A computed minibinder for a bacterial anti-sigma factor antagonist

The target is an anti-sigma factor antagonist from bacteria, a kind of protein that helps switch on transcription by tying up an anti-sigma factor. The sequence used here may be one domain of it. The binder is a minibinder of 71 residues.

Target sequence: MSTQPKRRGLEVEDHGEITVVNFIDKKILDEQSIQKIGEDLFSLVDELGRKKILINFSNVEYLSSAALGKFITLNKKVNASGGKLVMCNINDDIFEVFEITKLNKLFNILKDEQTGLQAF

Starting binder sequence: MRYYELVRVVPKDLDEDELEDELARFAAEAFQAALELKVEHGFRLVDSDFEEREDDDGNPVFKFRVYYEER

Computed backbone of the complex, before any changes:
């Protein structure tokens, strides 16, 4: 298992006060990768105090339910800190599953990055 | 048309945070089931419903159904 502390699987950019997260991997399936991604995401709130987080799914072709658990936890952490979490560029197949399960009502899901940046 | 149903009984004595956690877990299970139907089986997701009721002891019962068509 890798011991590197860097943002493996994530790319993080700042747009003013907004933290934009991009995923490097197209498929978020491997449990160890999902755990690391979760830790990196949680550290944005817990260690770095980021309050405005936009997650860009443009490179993501598949999302496992284990990864969804991490996003639910992240959403709770961000909201508890007084911040806001927005998701964008979720592909149609995945978005349909969010809709049919009503999870689209839990998250702020917007069409693209431009619209997402404007939602803060 | 077929459906998949998920049912969860939650203890009535949970506090607000514990209940929210159980609902989040239930939602994740529903997501996984619908994702498998859509992506692994190639089925068309048609509709869904969510129902909340109580059992005989007053425990909340959550039910999720997803309706789908085989291709």
């Amino acid at each position: 298992m890798s011991t590197q502390p860097k943002r493996r699987g994530l790319e993080v950019e700042d747009h003013g006060e907004i933290t934009v997260v991009n995923f490097i991997d197209k498929k978020i399936l491997d449990e160890q990768s999902i755990q690391k991604i979760g830790e990196d995401l949680f550290s944005l709130v817990d260690e770095l105090g980021r309050k405005k987080i936009l997650i860009n799914f443009s490179n993501v072709e598949y999302l496992s339910s284990a990864a969804l658990g991490k996003f639910i936890t992240l959403n709770k952490k961000v909201n508890a800190s007084g911040g806001k979490l927005v998701m964008c560029n979720i592909n149609d197949d995945i978005f349909e599953v969010f809709e049919i399960t009503k999870l689209n009502k839990l998250f702020n899901i917007l069409k693209d990055e431009q619209t997402g940046l404007q939602a803060f | 048309m077929r459906y998949y149903e998920l049912v969860r009984v939650v203890p009535k004595d949970l506090d607000e945070d514990e209940l929210e956690d159980e609902l989040a877990r239930f939602a994740a299970e529903a997501f996984q089931a619908a994702l498998e139907l859509k992506v692994e089986h190639g089925f068309r997701l048609v509709d869904s419903d969510f129902e909340e009721r109580e059992d005989d002891d007053g425990n909340p019962v959550f039910k999720f159904r997803v309706y789908y068509e085989e291709r």

The site on the target combines greasy and charged ground. L68, I72, V97, F98, I100 and L103 supply a largely nonpolar surface, Y62, S64 and S65 add polar groups at one side, and the charges come from D93 and E96 (acidic) and K76 and K102 (basic). The starting binder covers this site mainly with helix 1. Its F31 reaches the target's L68, V97, F98 and L103, L35 lies against Y62 and V97, and K38 pairs with D93 and E96. From strand 2, L45 and S48 both meet I100. Complexes and outcomes alike were computed, not measured: each variant was judged by how its predicted structure scored at the interface. Every variant was built on the current lead, which at first was the starting design.

The first variant carried L45F+V66H, on binder strands 2 and 3. By the model it was far less likely to bind, and the starting design stayed the lead. L45 had rested on the target's I100, and F45 still did; H66 kept V66's slight contact with I100 and added one with T101. The contacts therefore do not explain the loss. The larger ring at 45 or the more polar side chain at 66 may simply have suited this nonpolar patch less well.

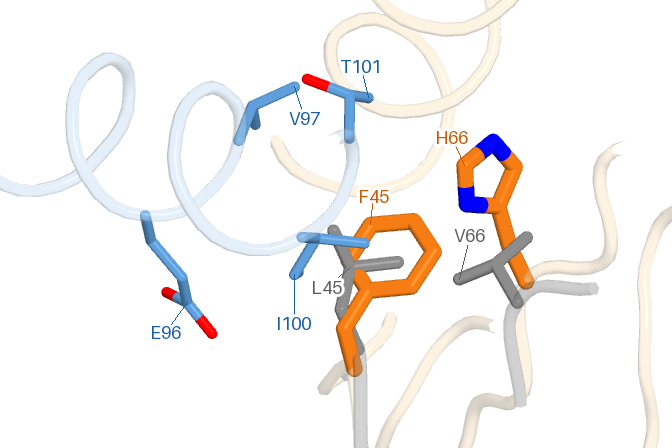
L45F and V66H beside the target's E96, V97, I100 and T101, with the old side chains in gray, the new ones in orange and the target residues in blue. Throughout, dashed lines are the polar contacts of just the one model drawn; the text goes by what most predictions agree on, which may be fewer bonds.

A34H+V39I came next, both on helix 1. This variant was expected to reduce affinity greatly, so the lead did not change. In the lead, A34 made only slight contact with the target's V97, I100 and T101, while V39 lay against Y62. With both substitutions in place, the model no longer settled on a reliable placement, so there are no new contacts to compare. Histidine is much bulkier than alanine, and crowding at 34 is a plausible cause, though V39I was not tested apart from it.

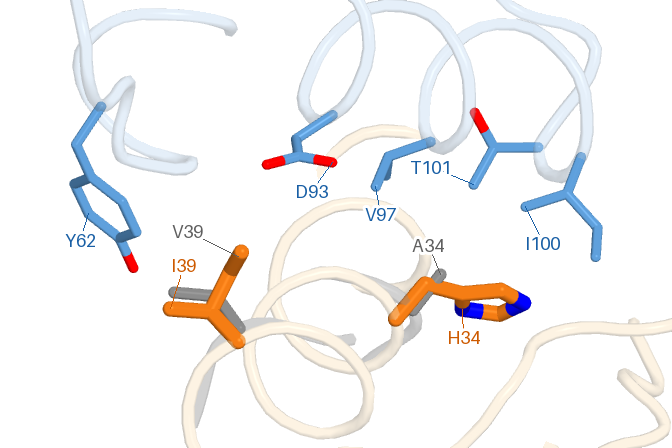
A34H and V39I, drawn with the target's Y62, D93, V97, I100 and T101.

The variant L45A+V46A trimmed two neighbors on strand 2. It too was much less likely to bind, by the model, and was set aside. A45 still met the target's I100, but with a far smaller side chain, and A46 lost the light touch V46 had made on the same residue. The likely reason is a loss of nonpolar surface against I100, shared between the two positions in an unknown proportion.

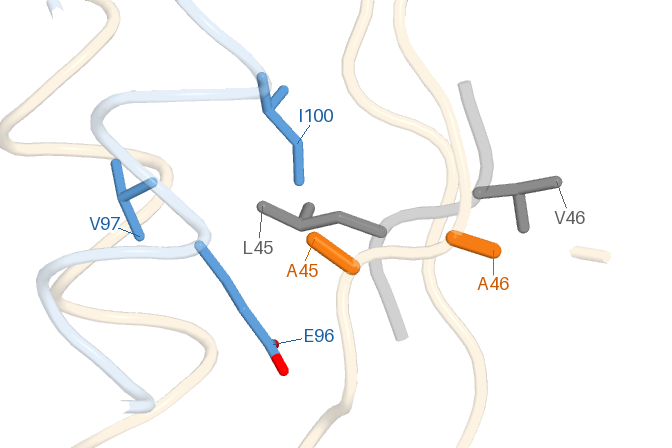
L45A and V46A near the target's E96, V97 and I100.

F31L+E40Y returned to helix 1. The variant was predicted to bind less well than the lead, which was kept. L31 held all four of F31's partners on the target, L68, V97, F98 and L103, but without an aromatic ring. Y40 lost E40's marginal contact with Y62, and L35 also came away from Y62. The missing ring may have weakened the greasy contact, although E40Y could have contributed.

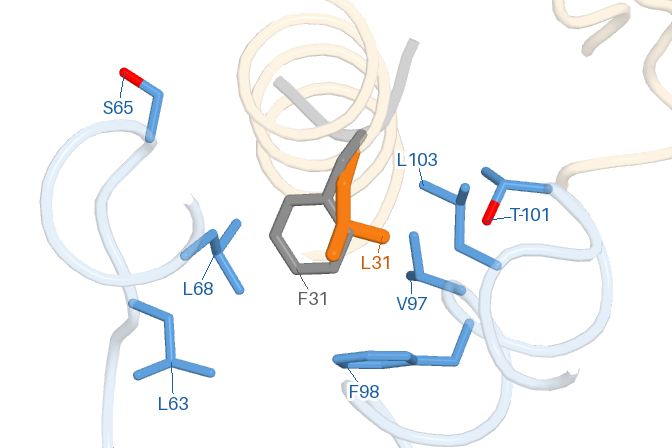
F31L among the target's L63, S65, L68, V97, F98, T101 and L103.

A27V+L35I placed two branched side chains on helix 1. Affinity was expected to fall sharply, and the lead stood. Yet contacts were gained: V27 touched the target's I72 as well as L103, and I35 added I94 to Y62 and V97. More contacts did not mean a better prediction here. Valine and isoleucine branch next to the backbone, which helices tend to tolerate less well, and that may be the reason.

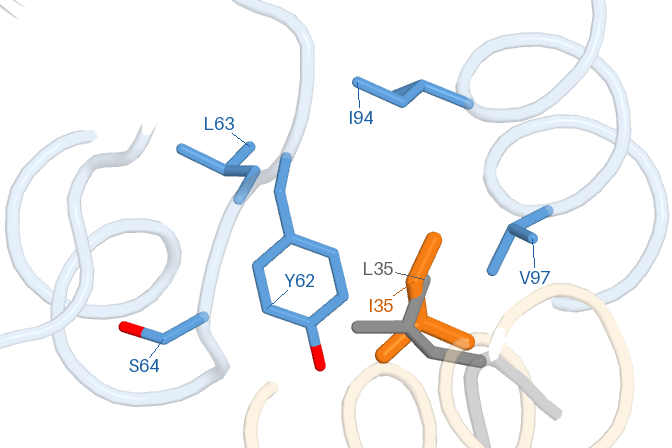
L35I with the target's Y62, L63, S64, I94 and V97.

In the variant L45K+S48E, two strand 2 residues that face the target's I100 became charged. By the model it was less likely to bind, and it was not carried forward. Both new side chains still reached I100, but the hydrogen bond from S48's side chain to the backbone of I100 was gone. Charge set against a nonpolar residue, together with that lost bond, offers a reasonable explanation, without showing which substitution cost more.

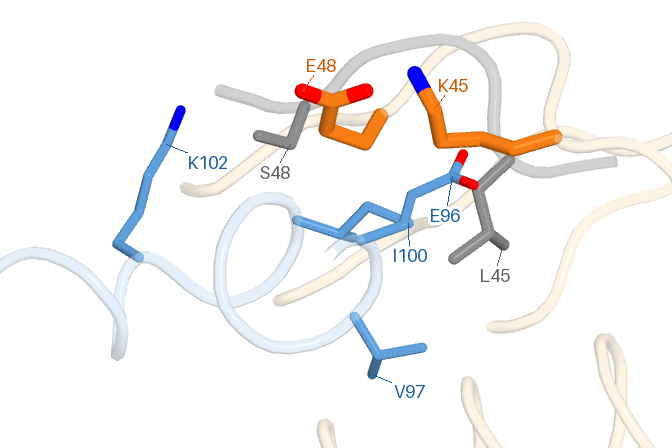
S48E and L45K facing the target's E96, V97, I100 and K102.

A30G+A34S altered two small residues on helix 1. This variant was far more likely to bind, by the model, and became the current lead. The direct changes were modest: G30 kept a faint contact with the target's T101, and S34 kept V97 and T101 but not I100. Nearby, A28 now met S65 and L68, and F31 reached L63. Similar gains had appeared in variants that fared worse, so they cannot account for the improvement alone. Both new side chains are small, which may suit a close approach, but the contacts do not explain the size of the effect.

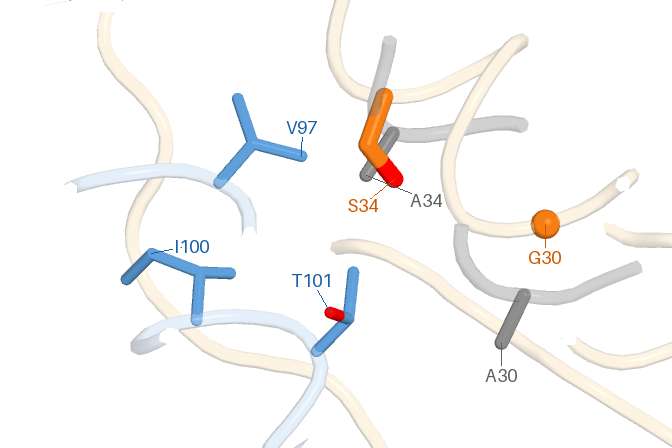
A34S and A30G beside the target's V97, I100 and T101.

On this new lead, L23R+Q32E was tried, again on helix 1. The model expected essentially no change in affinity, so the lead was retained. Neither L23 nor R23 had a steady contact with the target. Q32 had hydrogen-bonded to S65, including its backbone, and had also touched S64; E32 kept all of this and added a hydrogen bond to Y62. Glutamate evidently fits among these polar groups, but the extra bond brought no visible gain in this pairing.

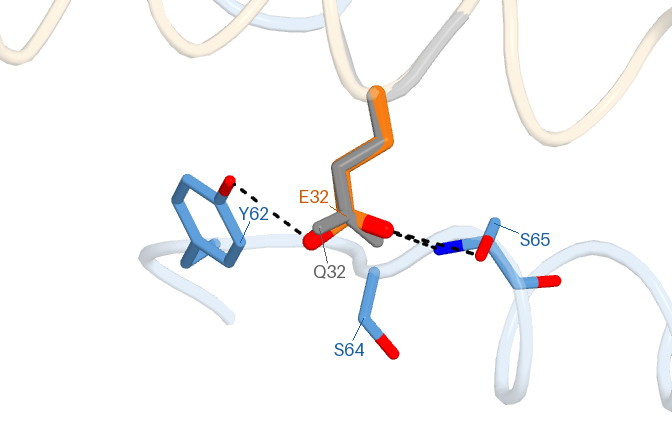
Q32E with the target's Y62, S64 and S65.

L45V+S48P went back to strand 2. The result was a variant much less likely to bind, by the model, and the lead was unchanged. V45 and P48 both still touched the target's I100. What disappeared was S48's side-chain hydrogen bond to the backbone of I100, its own backbone's hydrogen bond to K102, and the salt bridge between the binder's D47 and K102. Proline lacks serine's hydroxyl group, so lost polar contact is a likely part of the cause, with the smaller valine perhaps adding to it.

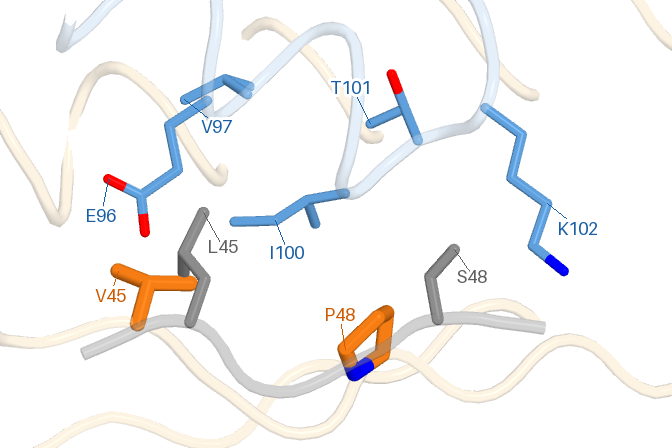
S48P and L45V near the target's E96, V97, I100, T101 and K102.

The next variant, K38R+D47V, changed one charged residue on helix 1 and another on strand 2. It was expected to reduce affinity and was not adopted. R38 preserved the salt bridges to the target's D93 and E96, whereas V47 gave up the one to K102 and only grazed I100. F31 also lost L63, V39 lost D93, and S48 lost its backbone bond to K102. With so many small losses at once, the contacts do not single out a cause.

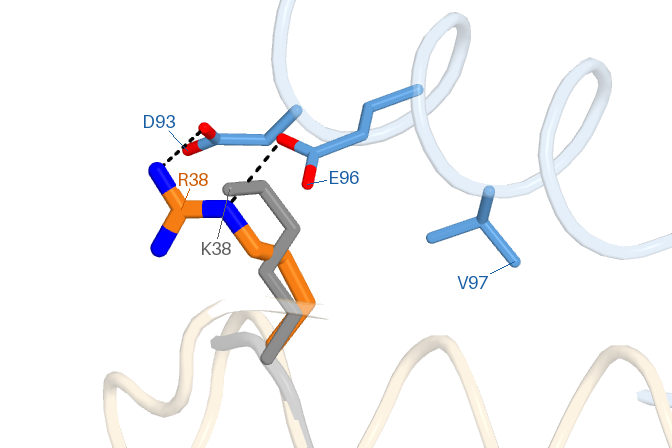
K38R facing the target's D93, E96 and V97.

A24D+Q32E introduced two acidic residues on helix 1. It was more likely to bind than the lead, by the model, and took its place. D24 stayed against the target's I72, as A24 had, and formed a new salt bridge with K76. E32 again hydrogen-bonded to Y62 and S65. Since Q32E had made no difference alongside L23R, the opposite charge now facing K76 is the likelier source of the gain, but A24D was never tested alone.

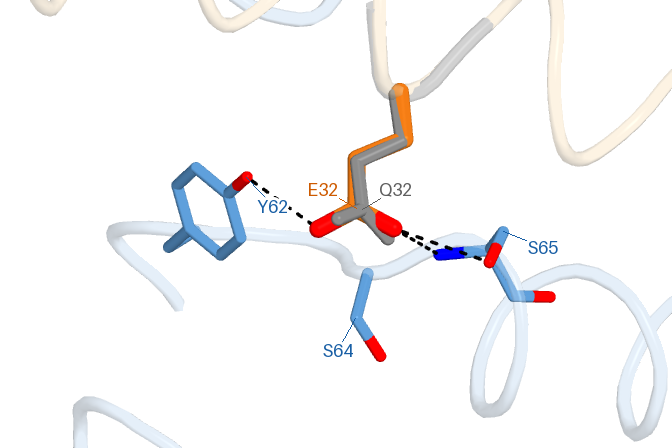
Q32E, now paired with A24D, beside the target's Y62, S64 and S65.

E54R+V66I tested strands 2 and 3. Predicted affinity was about level with the lead, which therefore stayed. Position 54 had no steady contact with the target before or after, even with its charge reversed. I66 brushed I100 much as V66 had, and a contact between the binder's E20 and K76 dropped out. Isoleucine is close to valine in size and equally nonpolar, which fits the lack of change.

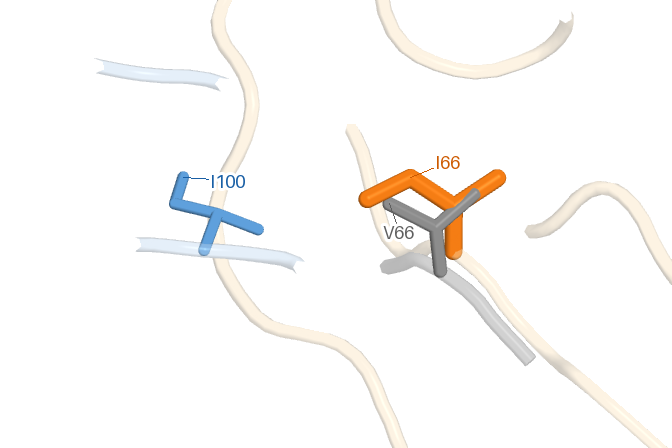
V66I next to the target's I100.

K38L+D47L removed a charge from each of two positions. The model saw no real difference in binding, and the lead was kept. L38 still lay against the target's D93 and E96 but lost both salt bridges; L47 lost its bridge to K102 and lightly touched I100. Nonpolar contact from the leucines may have made up for the lost charges. In this pairing, at least, the salt bridges were not essential to the prediction.

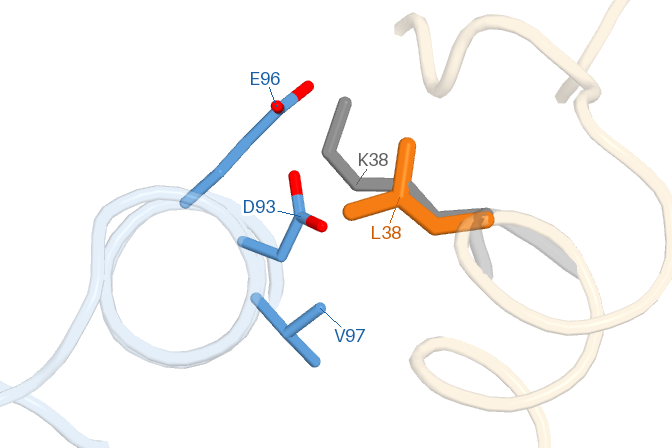
K38L with the target's D93, E96 and V97.

E20W+F31V changed two helix 1 positions that touch the target. By the model, binding became far less likely, and the variant was dropped. W20 lost E20's salt bridge to K76 and kept only a trace of contact. V31 held L68, F98 and L103 and gained T101, but lost L63 and V97. Valine is much smaller than phenylalanine and has no ring, so it probably filled the greasy surface less well; the change at 20 may have added to the loss.

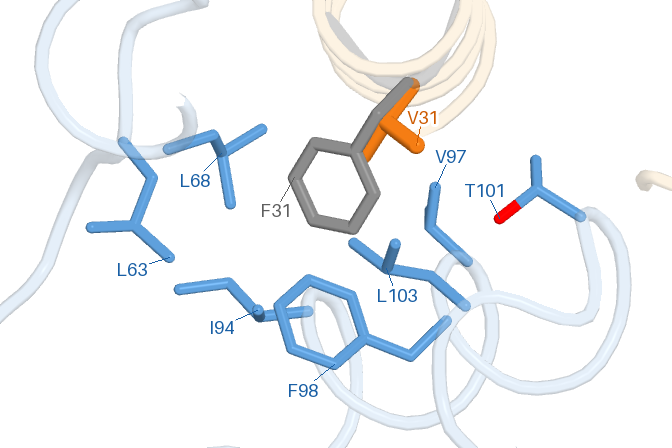
F31V among the target's L63, L68, I94, V97, F98, T101 and L103.

F31M+V46F tried a long, flexible side chain at 31 and a ring at 46. A large drop in affinity was expected, and the lead held. M31 kept the target's L68, V97, F98 and L103 but not L63, while F46 made no more than V46's passing contact with I100. The binder's K38 also lost its salt bridge with D93, and E32 its contact with Y62. Methionine is nonpolar but not aromatic, which may again be the weakness, though V46F is not ruled out.

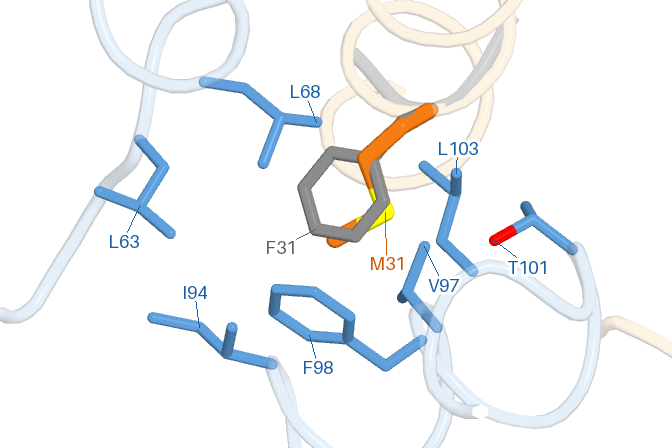
F31M among the target's L63, L68, I94, V97, F98, T101 and L103.

E20N+E40L replaced two acidic residues on helix 1. The variant was predicted to bind about as well as the lead, so nothing was carried forward. N20 lost both the contact and the salt bridge with the target's K76, and position 40 had no steady contact either way. The binder's D24 still paired with K76, which may be why the loss at 20 went unnoticed.

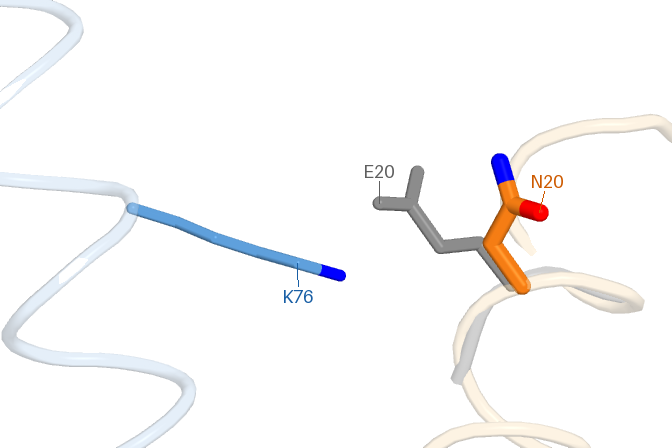
E20N near the target's K76.

The overall best is therefore the design carrying A24D+A30G+A34S+Q32E, which the model rates as far more likely to bind than the starting design.

Final binder sequence: MRYYELVRVVPKDLDEDELEDELDRFAAEGFEASLELKVEHGFRLVDSDFEEREDDDGNPVFKFRVYYEER

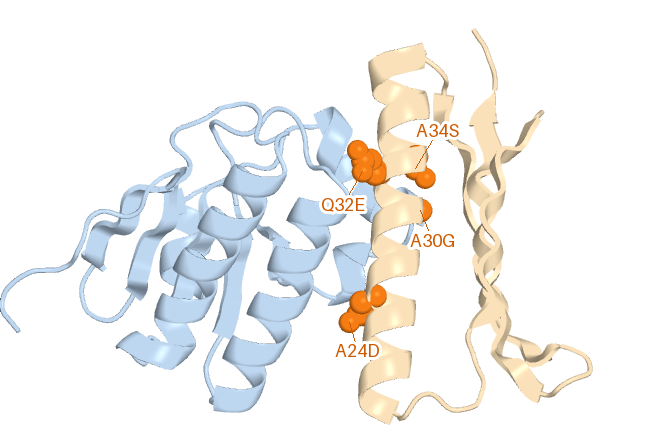
The whole final complex, with the target in pale blue, the binder in pale orange and the side chains that differ from the start as orange spheres.

What this target wants, as far as the predictions show, is a helix with a greasy center and polar edges, supported by a strand. At the center, they favor phenylalanine at binder position 31, against the target's L63, L68, V97, F98 and L103; leucine, valine and methionine all came in weaker variants. Leucine is favored at 45, against I100, since phenylalanine, alanine, lysine and valine each appeared in variants that fared worse. Serine at 48 also looks worth keeping for its hydrogen bonds to I100 and K102. Each of these substitutions had a partner, so the lessons are consistent rather than proven.

Along the helix, small residues are favored at 30 and 34, and bulk at 34 is best avoided. An acidic residue at 24 suits the target's K76, and glutamate at 32 is at least tolerated beside Y62 and S65. The charges at 20, 38 and 47 seem more negotiable: their salt bridges could be lost in some pairings without a predicted cost. Finally, a longer list of contacts is no guarantee of a better prediction, as A27V+L35I showed.